Target, a methylphosphotriester-DNA--protein-cysteine methyltransferase family protein from Brevundimonas: MSGRSATSAASDGRDGRAFRPRSARPFSPFLMHPSSDDPHRRDRRLAQLYRRDPRAEGRFWCSVVTTGVYCRPTCPSRHARPENIRLHDTLSEARATGFRPCGRCLPEEPSLLDRQRALIETACRLIDRNGPMSHAALAEATGLSASQFYKLFRRFTDTTPTGWAKRREGEPGWPPTPQ

Starting nanobody, numbered sequentially along the chain: QVQLVESGGGLVQAGDSLRLSCAASGRTEFIYAIAWFRQAPGKEREFVAAILWSGGSTYYADSVRGRFTISKDNAKNTVNLRMNSLKSEDTAIYYCAALALLNPKILGNENFYVYWGQGTQVTVSS

Here is the predicted structure of the unmutated complex.
Amino acid sequence: MSGRSATSAASDGRDGRAFRPRSARPFSPFLMHPSSDDPHRRDRRLAQLYRRDPRAEGRFWCSVVTTGVYCRPTCPSRHARPENIRLHDTLSEARATGFRPCGRCLPEEPSLLDRQRALIETACRLIDRNGPMSHAALAEATGLSASQFYKLFRRFTDTTPTGWAKRREGEPGWPPTPQ
Amino acid sequence: QVQLVESGGGLVQAGDSLRLSCAASGRTEFIYAIAWFRQAPGKEREFVAAILWSGGSTYYADSVRGRFTISKDNAKNTVNLRMNSLKSEDTAIYYCAALALLNPKILGNENFYVYWGQGTQVTVSS
């Protein structure tokens, strides 16, 4: 059995952290996938998969060549060897392999964490489109109590809905004109 | 991310029928409902119809009830709006939109829809 090899020599040519003016476009650091150009993405994702990292839910899927299934990254089944694992950015790509969905992890069903992340992502998009929105309006729309919504919002964004909107102050076209 | 593409708009005469389609792609597992909205010239955008992604329950604005039928083709991830007995007041740009919030009370409120198609023109001449 071949062991894992970590023989990457890539990507040390980028500039160090450059200070940048704060006029950059809005950014959602907890809801964005890393760039597909990242040479270490496979290794990081494999590490997440092997420790069943819940932060991987909804970020990628895997398929297993030897068993012919596709899975969520937190699947409880015993892991295949790395060379038999394909990683996919979307559920549609995992499905496109022609493999069957794993019956243990049910990758066609969103997990609770995945649903919560998508809910907060939607709330952030609403603020981005409509301008500042009250906690109460967002909580009511999501069907959550105000305290539960606040807790989840902070969990996935590290800020509040007000703080999310406030990061946009001074940007061209902010707040958006009501339609 | 959910992408929506409308098709099927056009010019028809009063009394005719027309079928609009909305094809959904991307992270469709998080769609709660697909709705159609329309905007006539000089008017505010208004709710037309919605269908729940799971279970297929349907909802209609009073102005189209009995004339329009919304349905979903699960195999194609496509929502259709069949519009019968068209009237000149049905002339509008029709928009498909996706609701990702699990709350039936906001199905008719466009402010809670974050995924929108580009719109398709429907023109009903007399």

All structures and outcomes here were computed by modelling each complex, and none was measured.

## Variant 1

L101R + N111Y lowered the binder's predicted affinity. In CDR3, Leu101 had rested against the target's Thr122 and Ala141, and Asn111 had made a backbone hydrogen bond to its Asn130. The variant could not be placed reliably, but arginine's charge may have suited that largely nonpolar patch poorly.

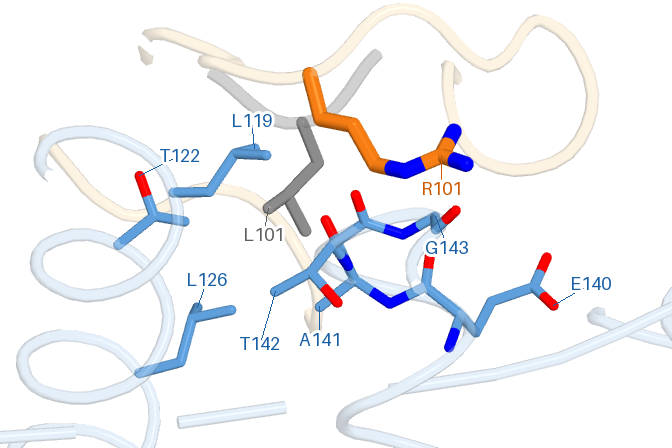
L101R near the target's Thr122 and Ala141, with the old side chain gray, the new one orange and target residues blue. These views use one predicted model apiece and draw its polar contacts as dashes; the description keeps to bonds found in a majority of the models.

## Variant 2

Against the template (the best design so far), F30R + N103M was predicted to give a far poorer binder. Phe30 in CDR1 had lain against the target's Pro110, Asp114, Arg115 and Ala118. Methionine could not reproduce the side-chain hydrogen bonding of Asn103, which had bonded to the target backbone at Glu140 and Ala141. No dependable pose emerged to separate the two effects.

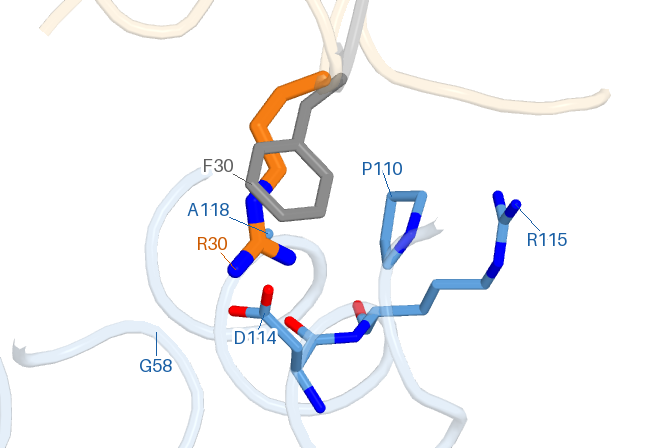
F30R, overlaid on the template's pose, near the target's Pro110, Asp114, Arg115 and Ala118.

## Variant 3

According to the prediction, F30K + L101R bound far worse than the template, and its placement was uncertain. Both edits swapped hydrophobic contact residues for long cations. Lys30 might have paired with the target's Asp114, but the neighboring Arg115 could have repelled it.

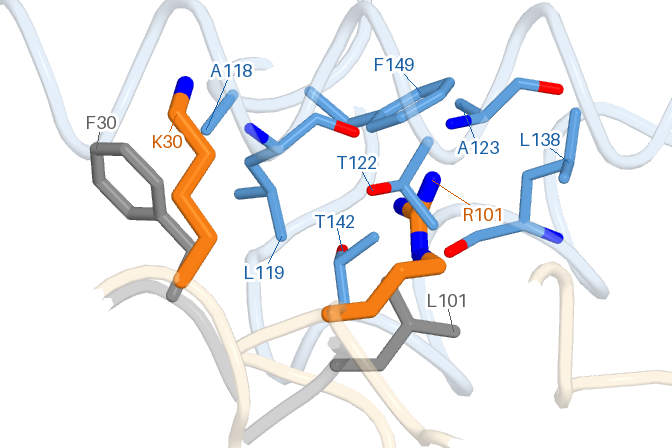
F30K + L101R, overlaid on the template's pose, with the target's Ala118, Leu119 and Thr122.

## Variant 4

With R27E + V114Q, modelled affinity fell sharply. Arg27 in CDR1 had formed a salt bridge with the target's Asp114, which glutamate would be expected to repel. The binder's Val114 in CDR3 had nestled against the target's Thr122, Arg125 and Leu126. Without a trustworthy pose, either loss could have been responsible.

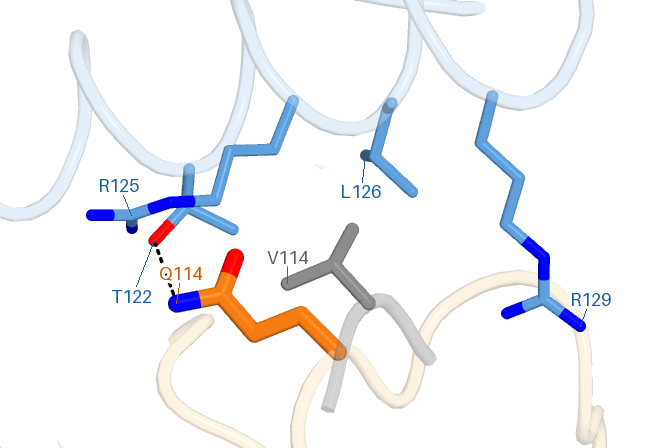
V114Q beside the target's Thr122, Arg125 and Leu126.

## Variant 5

L101I + N103E was predicted to leave the binder much weaker, with no settled binding position. Isoleucine kept position 101 hydrophobic but branched closer to the backbone. Glutamate lacked Asn103's ability to donate hydrogen bonds to the target backbone and may have been repelled by the target's Glu140.

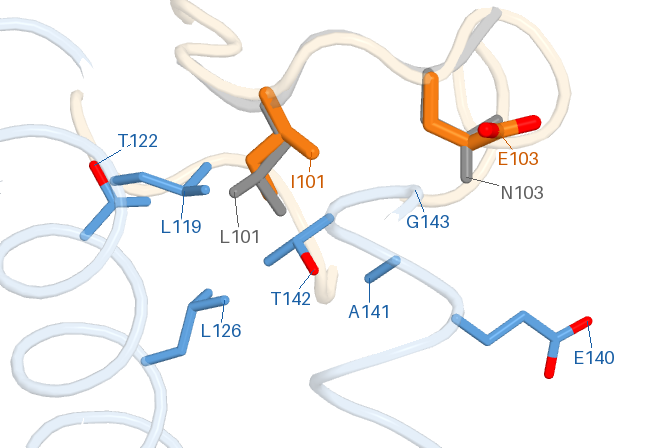
L101I + N103E, overlaid on the template's pose, near the target's Thr122, Glu140 and Ala141.

## Variant 6

In the model, E29W + V114T bound worse than the template. Glu29 in CDR1, which had touched the target's Pro110, became much bulkier. Threonine kept valine's shape but may have put a hydroxyl near the target's Leu126. The pose was too uncertain to confirm either as the cause.

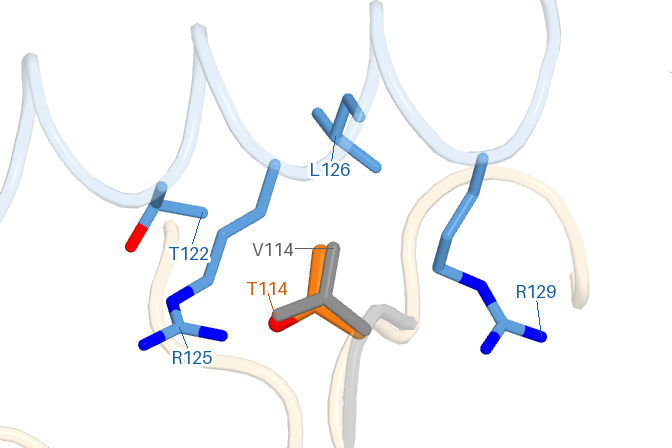
V114T, overlaid on the template's pose, near the target's Thr122, Arg125 and Leu126.

## Variant 7

F112L + V114D brought a large drop in predicted affinity and yielded no reliable pose. Leucine shrank the CDR3 side chain that had met the target's Ala141. Aspartate, despite the target's nearby Arg125, was probably costly to bury where the binder's Val114 had packed.

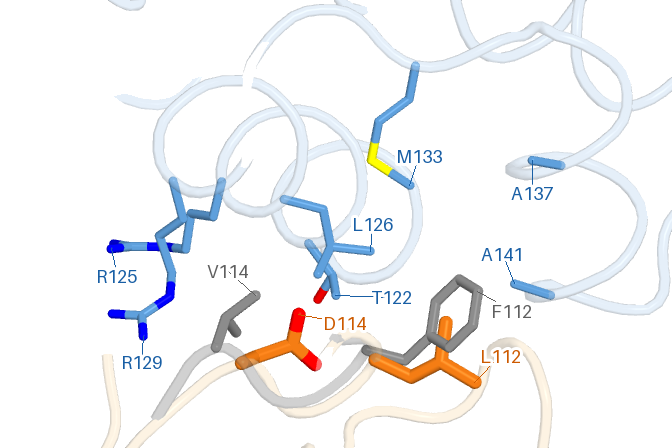
F112L + V114D, overlaid on the template's pose, near the target's Arg125, Leu126 and Ala141.

## Variant 8

Against the template, F30H + A100V was predicted to make a better binder. His30 gave up phenylalanine's contacts with the target's Pro110 and Arg115, but stayed against Asp114 and Ala118 and gained a hydrogen bond to Asp114. In CDR3, Ala100 had only grazed the target's Thr122, whereas Val100 packed against both Thr122 and Ala118.

The binder's Leu101 and Leu102 also reached the target's Thr142 and Leu119, respectively. These gains apparently outweighed losing Asn111's bond to the target's Asn130 and bringing the binder's Glu29 close to the like-charged Asp114. Both edits entered the template.

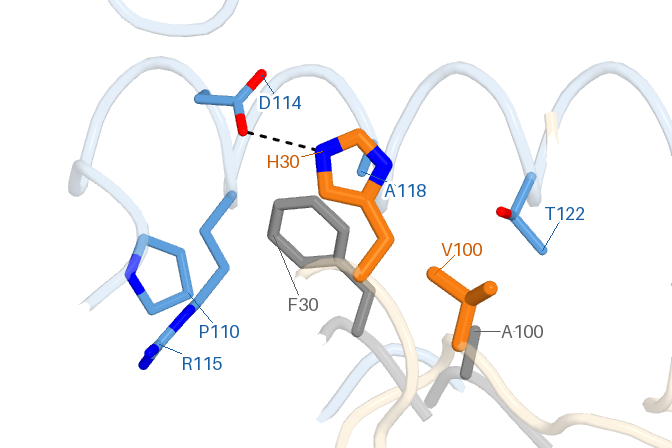
F30H + A100V beside the target's Asp114, Ala118 and Thr122.

## Variant 9

According to the prediction, L101M + Y113F bound about as well as the template, which was kept. The pose shifted, and Met101 added the target's Ala123 to leucine's contacts with Thr122, Ala141 and Thr142. In CDR3, Phe113 retained tyrosine's hydrogen bond to the target's Arg129, which came from the backbone and needed no hydroxyl.

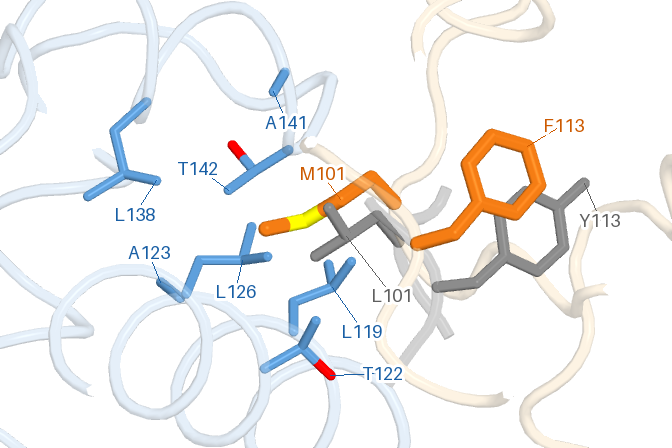
L101M + Y113F with the target's Thr122, Ala123, Ala141 and Thr142.

## Variant 10

With V100T + Y115S, computed affinity fell. Thr100 traded valine's packing for a hydrogen bond to the target's Thr122. In CDR3, Tyr115 had both packed against and hydrogen-bonded to the target's Arg125, which serine hardly reached. The binder shifted, exchanging some backbone hydrogen bonds for others and losing Asn103's packing on the target's Ala141. The new polar contacts seemingly did not repay the losses.

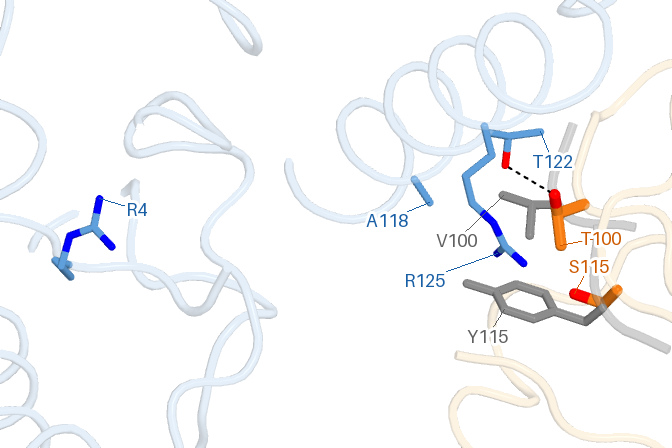
V100T + Y115S near the target's Ala118, Thr122 and Arg125.

## Variant 11

L101M + F112W was predicted to leave the binder stronger than the template. Phe112 had packed only against the target's Ala141, while the larger Trp112 spread across a hydrophobic patch of Leu126, Met133, Ala137, Leu138 and Ala141. Met101 again reached the target's Ala123, and the backbone hydrogen bond from the binder's Leu102 moved from Thr142 to Ala141. Since L101M had brought no clear gain alongside Y113F, tryptophan was the likelier contributor, though it was never tested alone. Both edits were carried forward.

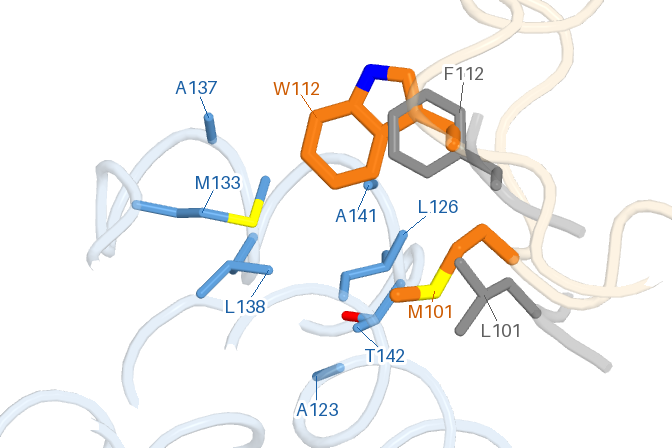
L101M + F112W against the target's Ala123, Leu126, Met133, Ala137, Leu138 and Ala141.

## Variant 12

In the model, V100I + Y113W bound far worse than the template. Both edits added bulk, one where Val100 met the target's Ala118 and Thr122, the other where Tyr113's backbone bonded to its Arg129. Crowding was plausible, but there was no credible pose to show it.

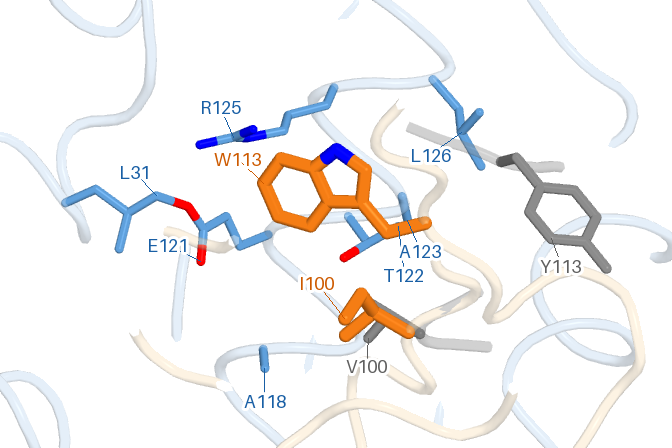
V100I + Y113W, overlaid on the template's pose, near the target's Ala118, Thr122 and Arg125.

## Variant 13

H30G + V100S reduced the predicted affinity. Gly30 lost histidine's hydrogen bond and only brushed the target's Asp114 and Ala118, while Ser100 kept Ala118 but lost Thr122. The binder's Glu29 moved against Asp114, and Arg27's salt bridge disappeared, as did Leu102's backbone bond and Asn103's packing at the target's Ala141. Trimming these side chains appeared to loosen both loops.

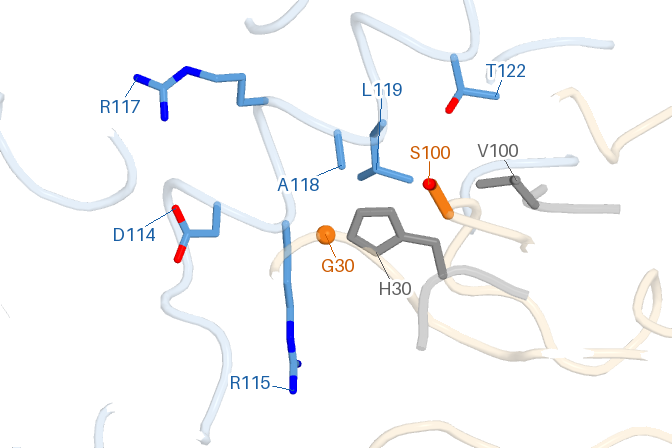
H30G + V100S near the target's Asp114, Ala118 and Thr122.

## Variant 14

Against the template, M101Y + L102E was predicted to give a much poorer binder, which could not be positioned with confidence. A rigid ring replaced the flexible methionine, and a charge replaced the CDR3 leucine that had lain against the target's Leu119. Either could have disrupted this closely packed stretch.

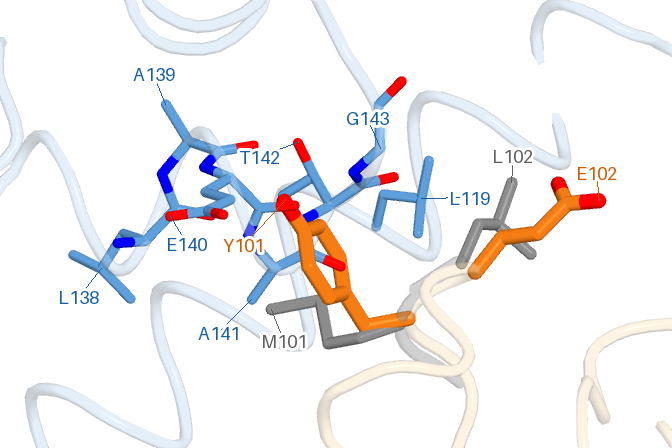
M101Y + L102E, overlaid on the template's pose, near the target's Leu119, Ala141 and Thr142.

## Variant 15

According to the prediction, I106L + Y115W bound much as the template did, and it was not adopted. In CDR3, Leu106 touched the target's Ala141 as isoleucine had, and Trp115 lay against its Arg125 as tyrosine had. Similar chemistry apparently preserved both contacts.

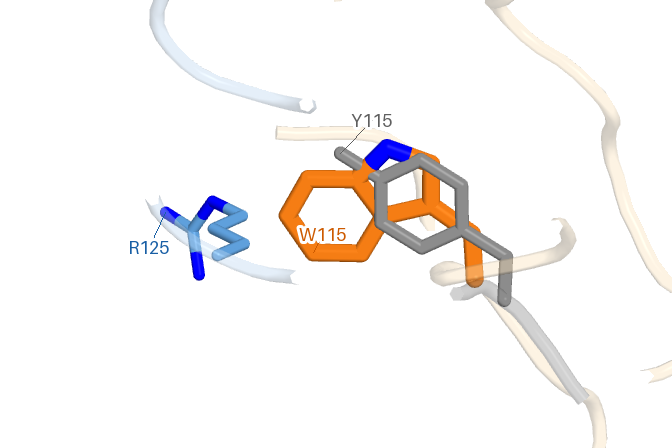
Y115W beside the target's Arg125.

## Final design

The best design was variant 11, carrying F30H + A100V + L101M + F112W. It was predicted to bind far better than the starting nanobody, with moderate confidence in the modelled interface.

Final sequence: QVQLVESGGGLVQAGDSLRLSCAASGRTEHIYAIAWFRQAPGKEREFVAAILWSGGSTYYADSVRGRFTISKDNAKNTVNLRMNSLKSEDTAIYYCAALVMLNPKILGNENWYVYWGQGTQVTVSS

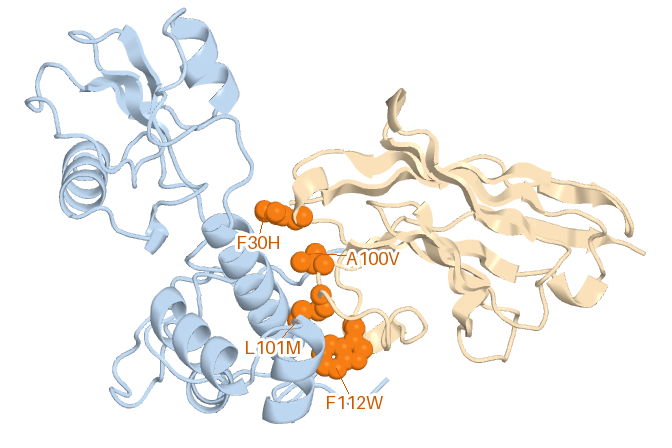
The final complex, with the target pale blue, the binder pale orange and side chains that differ from the start shown as orange spheres.

## What the target wants

The predictions favored hydrophobic CDR3 side chains against the target's helices, with polar contacts alongside. Because edits came in pairs, preferences at single positions were inferences.

On the binder, the favored core was valine at 100 against the target's Ala118 and Thr122, methionine or leucine at 101 near Thr122 and Ala141, and leucine at 102 against Leu119. Tryptophan at 112 covered the target's patch around Leu126, Met133 and Leu138, and valine at 114 met Thr122 and Leu126. Position 106 tolerated isoleucine or leucine, and 115 tyrosine or tryptophan.

The favored polar contacts joined the binder's Arg27 and His30 to the target's Asp114, and Asn103 to the backbone of its Glu140. The binder's backbone also bonded to the target's Arg129 from positions 111 and 113, and to Ala141 from 102.

The predictions argued against charged or polar replacements at binder positions 100, 101, 102 and 114, an acid at 27, long cations or glycine at 30, replacing Asn103, and shrinking Tyr115 to serine. Added bulk was best aimed at the hydrophobic patch facing position 112, since enlarging Val100 and Tyr113 together fared badly.